# Side-chain swaps in an antibody against a Roadblock/LAMTOR2 domain

The target is a Roadblock/LAMTOR2 domain-containing protein, possibly just one domain of it. The site spans helices, a short strand and nearby loops.

Target sequence: MVAEALDRLHDRHPGCETLAFADLSTQMVLITNAKTTFRREGLDSLCAEAALAFGTDREPAIGDGAARTVFVATRDHLRIYLRSAHEPHDVLCCVCAHDTAIDFFLQDARACLETISHDV

Starting antibody Fv: VH: EVQLVQSGAEVKKPGESLKISCKGSGYSSTDRLLGWVRQMPGKGLEWMGIIDLKNSDTRYSPSFQGQVTISADKSITTAYLQWSSLKASDTAMYYCARGVGFQTPENLHWGQGTLVTVSS VL: DIVMTQTPLSSPVTLGQPASISCRSSQSLLALIGKGFLYWLQQRPGQPPRLLIYEISKRASGVPDRFSGSGAGTDFTLKISRVEAEDVGVYYCMQGLPAPKTFGGGTKVEIK

Numbering runs sequentially along each chain, not by an antibody scheme. All structures and binding effects here are computed estimates that experiments would have to confirm. Each variant is built on and compared with the running best, initially the starting antibody.

## Glutamine in place of light-chain Pro98

Q: What does a polar side chain do at this CDR-L3 position?

A: It is predicted to be neutral and is not kept. Proline rests against target Asp103 and Leu106, whereas glutamine hydrogen-bonds to target Arg110. Other light-chain contacts appear, but gains and losses seem to cancel.

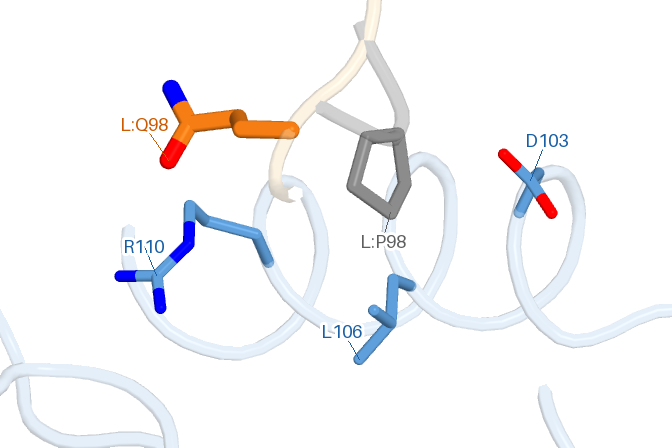
Glutamine (orange) in place of light-chain Pro98 (gray), with target Asp103, Leu106 and Arg110 (blue). Here and below, any dashes link polar atoms that lie close in one sampled model; a bond that most other predictions lack is treated as absent in the text.

## Valine in place of heavy-chain Phe102

Q: How does a smaller hydrophobe fare in CDR-H3?

A: It is predicted to boost binding and joins the running best. Valine retains the packing and backbone hydrogen bond with target Asp103 but gives up target Phe71, Ile102 and Leu106. The contacts alone don't explain the gain.

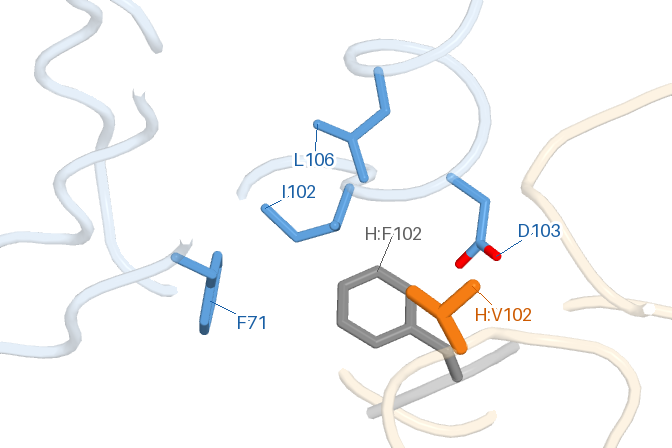
Valine in place of heavy-chain Phe102, with target Phe71, Ile102, Asp103 and Leu106.

## Aspartate in place of heavy-chain Arg59

Q: What follows from reversing this CDR-H2 charge?

A: The swap is predicted to be very harmful, leaving no reliable pose. Although near target Arg12, arginine lies against target Phe104, hydrogen-bonds to Gln107 and salt-bridges Asp108. Aspartate would probably repel that acid.

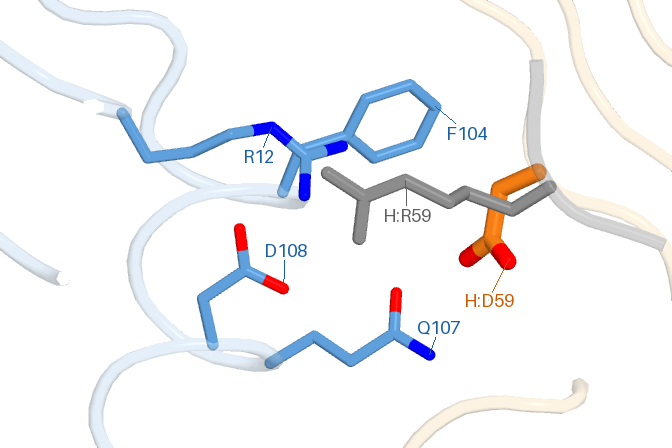
Aspartate in place of heavy-chain Arg59, overlaid on the earlier pose, with target Arg12, Phe104, Gln107 and Asp108.

## Tyrosine in place of heavy-chain Arg32

Q: Does an aromatic ring suit this CDR-H1 position?

A: The variant is much less likely to bind, by the model, and its placement is uncertain. Arginine hydrogen-bonds to the backbone of target Asp99 and touches Ala101, an arrangement a rigid ring may not reproduce.

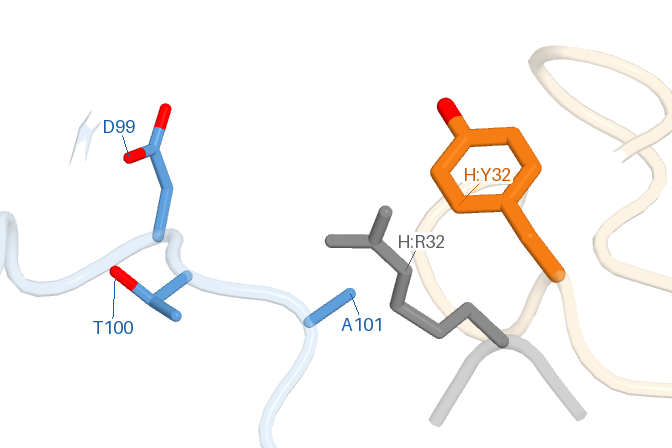
Tyrosine in place of heavy-chain Arg32, with target Asp99, Thr100 and Ala101.

## Glutamine in place of heavy-chain Arg59, threonine in place of light-chain Ser28

Q: How do these uncharged residues fare in CDR-H2 and CDR-L1?

A: They are predicted to be strongly deleterious, with no dependable pose. Serine has no stable contact here, so losing arginine's salt bridge to target Asp108 is the likelier cause, though neither swap is isolated.

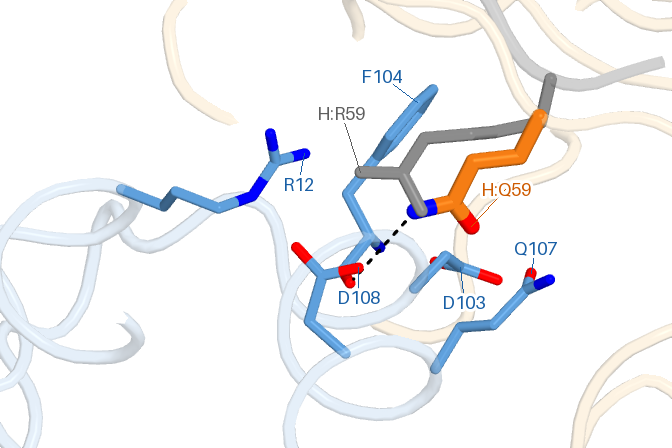
Glutamine in place of heavy-chain Arg59, with target Phe104, Gln107 and Asp108.

## Histidine in place of heavy-chain Ile50, glutamate in place of light-chain Gln27

Q: What does added polarity do in the same loops?

A: The modelled interface deteriorates sharply, and no clear pose emerges. Isoleucine sits against target Phe104, while glutamine has no steady partner. Histidine may suit that nonpolar contact poorly, but either swap could contribute.

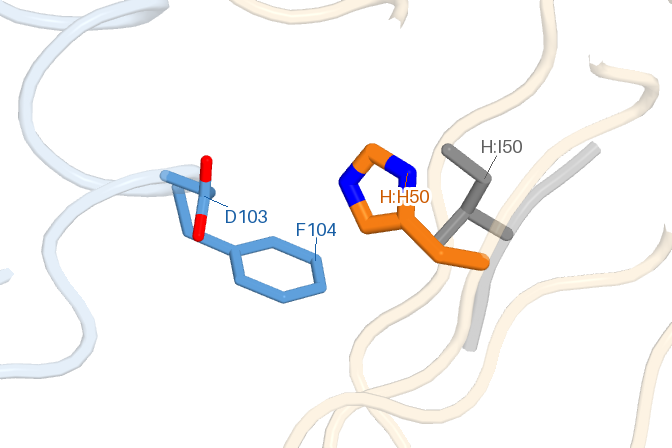
Histidine in place of heavy-chain Ile50, with target Asp103 and Phe104.

## Glutamine in place of heavy-chain Arg32

Q: Can a neutral hydrogen-bond donor serve in CDR-H1?

A: It is predicted to diminish binding greatly. Glutamine holds neither target Asp99 nor Ala101, perhaps for lack of reach or charge. Gains elsewhere, including a salt bridge from light-chain Lys101 to target Asp103, do not compensate.

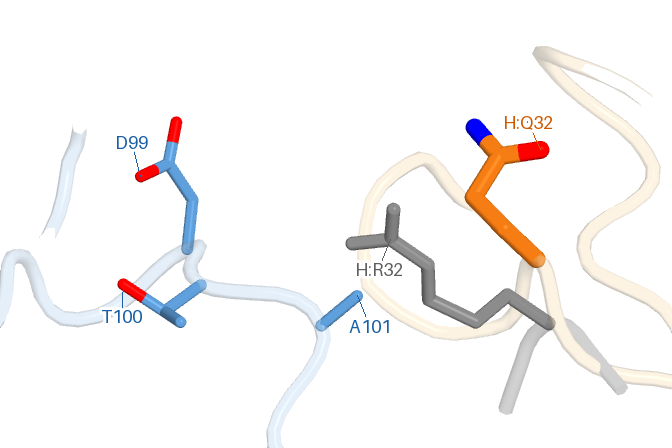
Glutamine in place of heavy-chain Arg32, with target Asp99, Thr100 and Ala101.

## Proline in place of heavy-chain Leu33, leucine in place of light-chain Ile33

Q: What happens when CDR-H1 and CDR-L1 change together?

A: The pair is predicted to be harmful. Proline keeps target Phe104 but loses Asp103, and the light-chain residue grazes target Val72 and Ala73 instead of Thr69 and Val70. The antibody shifts, and heavy-chain Arg32 leaves target Ala101. Neither swap can be singled out.

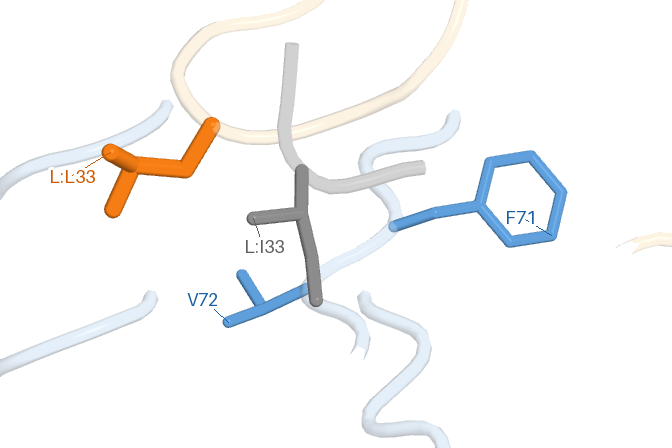
Leucine in place of light-chain Ile33, with the old binder overlaid on the new pose, beside target Phe71 and Val72.

## Histidine in place of heavy-chain Val102, arginine in place of light-chain Pro98

Q: Do larger, polar residues suit CDR-H3 and CDR-L3?

A: The variant is far less likely to bind, by the model, and cannot be placed reliably. Both old residues touch target Asp103, and proline also meets Leu106. Histidine might crowd the site, or arginine might repel target Arg110.

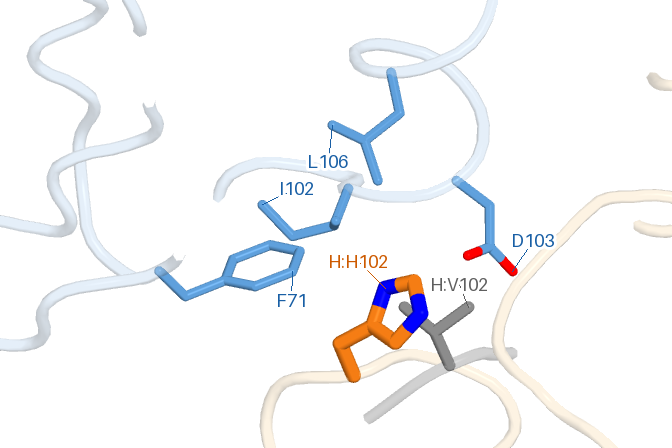
Histidine in place of heavy-chain Val102, with target Phe71, Ile102, Asp103 and Leu106.

## Isoleucine in place of heavy-chain Asp52, glycine in place of heavy-chain Asp57

Q: What does removing these CDR-H2 acids do?

A: It is predicted to be highly deleterious, with the pose unresolved. Both aspartates contact target Phe104, and heavy-chain Asp57 salt-bridges target Arg12. Lost packing, lost charge pairing or a looser loop could each matter.

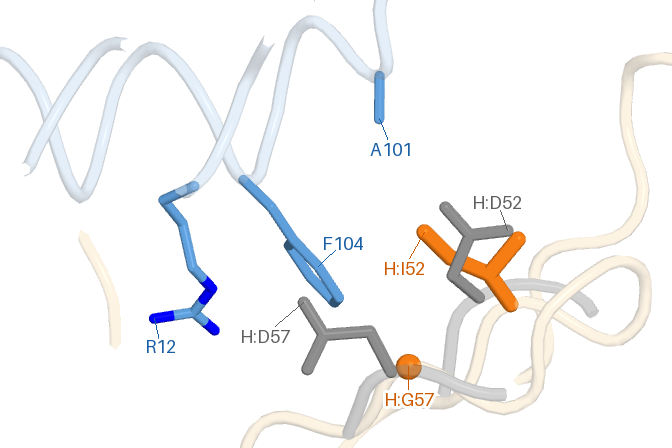
Isoleucine and glycine in place of heavy-chain Asp52 and Asp57, overlaid on the earlier pose, with target Arg12, Ala101 and Phe104.

## Asparagine in place of heavy-chain Arg32

Q: How does a short amide fare in CDR-H1?

A: It is predicted to diminish binding. Contact with target Asp99 and Ala101 again disappears, suggesting that this loop favors arginine's long, charged donor. The contacts don't show why asparagine costs less than glutamine.

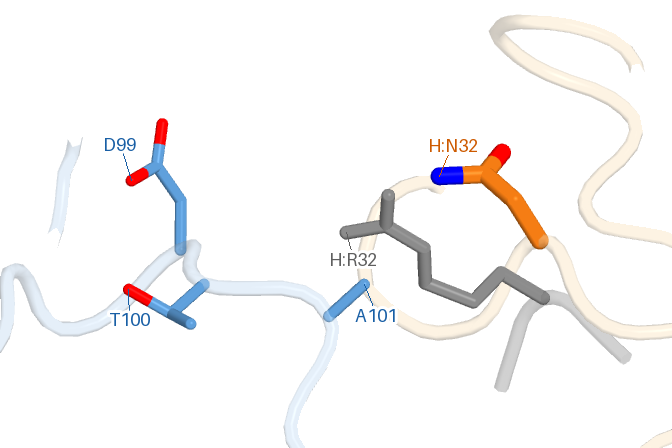
Asparagine in place of heavy-chain Arg32, with target Asp99, Thr100 and Ala101.

## Lysine in place of heavy-chain Leu33, tryptophan in place of heavy-chain Arg59

Q: What if CDR-H1 takes a charge and CDR-H2 a ring?

A: The modelled interface deteriorates severely, without a trustworthy pose. Both old residues touch target Phe104. Lysine would put a charge beside that ring, and tryptophan cannot salt-bridge target Asp108, so both are plausible causes.

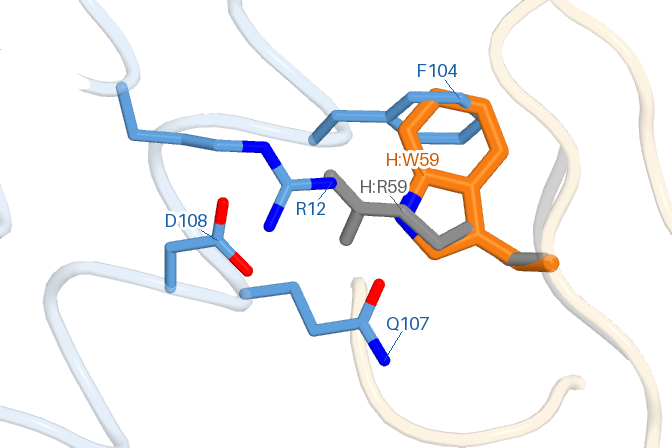
Tryptophan in place of heavy-chain Arg59, overlaid on the earlier pose, with target Arg12, Phe104, Gln107 and Asp108.

## Alanine in place of heavy-chain Thr58, leucine in place of light-chain Ala99

Q: What comes of less bulk in CDR-H2 and more in CDR-L3?

A: The pair is predicted to be beneficial, and both swaps carry forward. Threonine's faint touch on target Phe104 goes, while leucine packs against target Asp103, Phe104 and Gln107, where alanine only brushes the last. The pose shifts: heavy-chain Gln103 hydrogen-bonds to the backbone of target His98 and Thr100, and light-chain Pro98 disengages. Leucine's packing may drive the gain, but it is not tested alone.

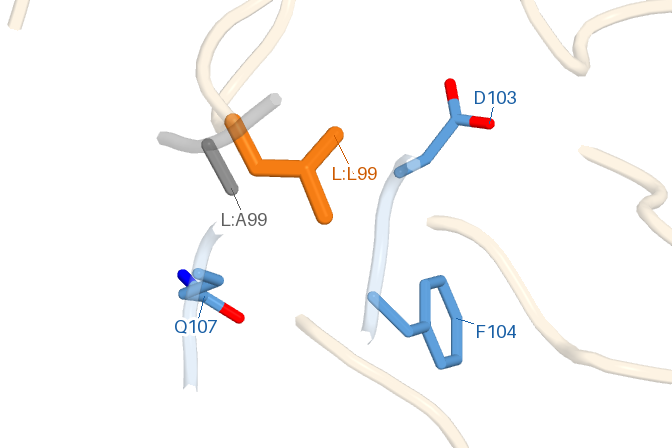
Leucine in place of light-chain Ala99, with target Asp103, Phe104 and Gln107.

## Proline in place of light-chain Ile33

Q: How does CDR-L1 respond to a constrained backbone?

A: The modelled interface improves, giving a new running best. Isoleucine has no steady contact, and proline only skims target Phe71. However, light-chain Leu32 gains backbone-to-backbone hydrogen bonds with target Thr69 and Phe71, and light-chain Ala31 meets target Thr69. Proline probably shapes the loop to pair with this strand.

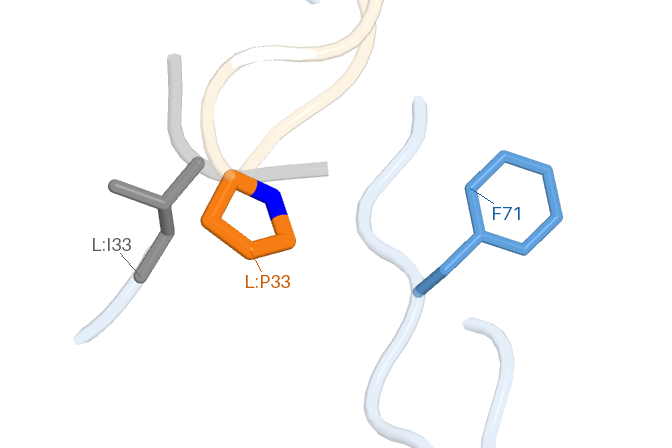
Proline in place of light-chain Ile33, with target Phe71.

## Phenylalanine in place of heavy-chain Ile50, glutamate in place of light-chain Ser28

Q: What do a CDR-H2 ring and a CDR-L1 acid bring?

A: They are predicted to be deleterious. Phenylalanine, like isoleucine, contacts target Phe104. Serine by now hydrogen-bonds to the backbone of target Gly65, but glutamate finds no lasting partner, and neighboring light-chain Leu30 and Ala31 lose packing. A small residue may fit better here, though the ring could share the blame.

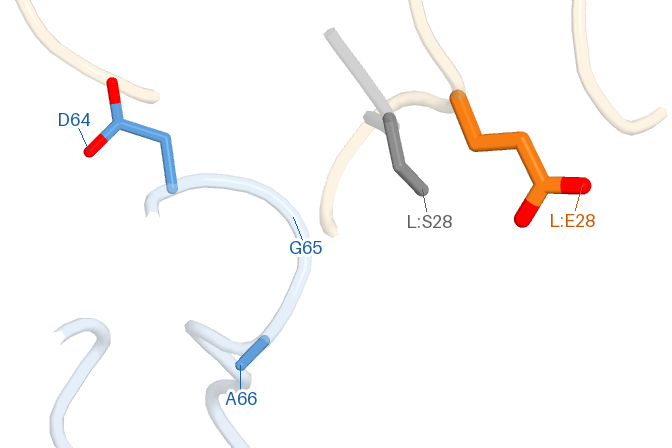
Glutamate in place of light-chain Ser28, with target Asp64, Gly65 and Ala66.

## Glycine in place of heavy-chain Gln103, isoleucine in place of light-chain Pro33

Q: What does more backbone freedom do in CDR-H3 and CDR-L1?

A: The variant is less likely to bind, by the model. Glycine loses glutamine's hydrogen bond to target His98 and packing against target Ile102. With isoleucine restored, CDR-L1 loses packing against target Ala67 and Thr69. Undoing the proline probably contributes, so glycine's share is unclear.

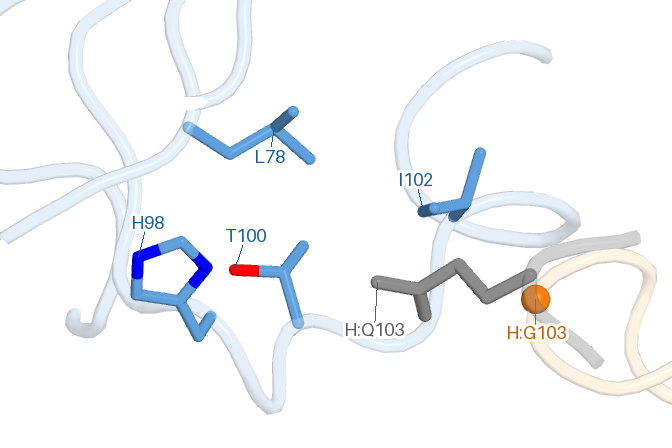
Glycine in place of heavy-chain Gln103, with target His98, Thr100 and Ile102.

## Isoleucine in place of heavy-chain Val102, glutamate in place of light-chain Pro98

Q: How do a longer CDR-H3 hydrophobe and a CDR-L3 acid fare?

A: They are predicted to be helpful, and both are kept. Isoleucine preserves valine's hold on target Asp103 and also reaches target Phe71 and Ile102. Glutamate replaces a disengaged proline and salt-bridges target Arg68 and Arg110. Some light-chain packing is traded elsewhere, and the credit cannot be divided.

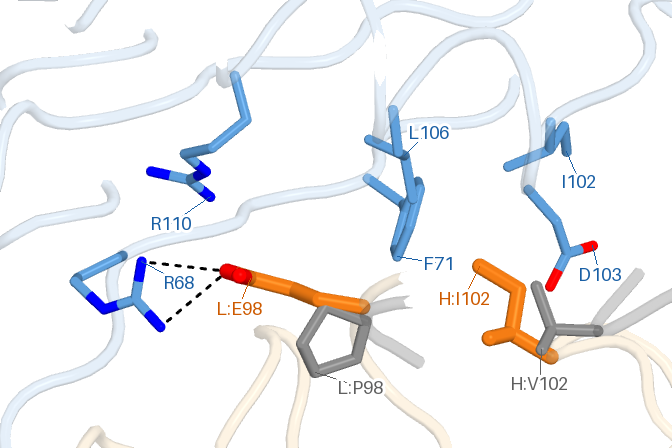
Isoleucine in place of heavy-chain Val102 and glutamate in place of light-chain Pro98, with target Arg68, Phe71, Ile102 and Arg110.

## The overall best design

This last variant is the overall best and is far more likely to bind than the start, by the model. It carries heavy-chain Ala58 and Ile102 with light-chain Pro33, Glu98 and Leu99.

Final sequence: VH: EVQLVQSGAEVKKPGESLKISCKGSGYSSTDRLLGWVRQMPGKGLEWMGIIDLKNSDARYSPSFQGQVTISADKSITTAYLQWSSLKASDTAMYYCARGVGIQTPENLHWGQGTLVTVSS VL: DIVMTQTPLSSPVTLGQPASISCRSSQSLLALPGKGFLYWLQQRPGQPPRLLIYEISKRASGVPDRFSGSGAGTDFTLKISRVEAEDVGVYYCMQGLELPKTFGGGTKVEIK

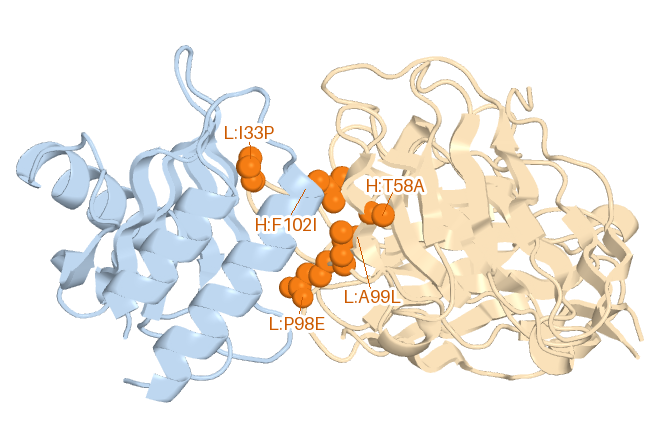
The final complex, with the target pale blue, the binder pale orange and side chains that differ from the start as orange spheres.

## What this target wants

The predictions favor surrounding target Phe104 with aliphatic side chains (heavy-chain Leu33 and Ile50, light-chain Leu99), alongside heavy-chain Asp52 and Asp57. At heavy-chain position 102, they favor a branched hydrophobe that keeps the backbone hydrogen bond to target Asp103.

The favored charges have specific partners. Heavy-chain Arg32 reaches the backbone of target Asp99, heavy-chain Arg59 pairs with target Asp108, light-chain Lys101 with target Asp103, and light-chain Glu98 with target Arg68 and Arg110. In CDR-L1, light-chain Pro33 appears to help its neighbor Leu32 pair with the target strand, while the small light-chain Ser28 bonds to the adjoining target loop.

The predictions argue most directly against replacing either heavy-chain arginine. Less certainly, since the evidence comes from paired swaps, they discourage polar replacements for the hydrophobes around target Phe104, a positive charge near target Arg110, and a long acidic side chain beside target Gly65.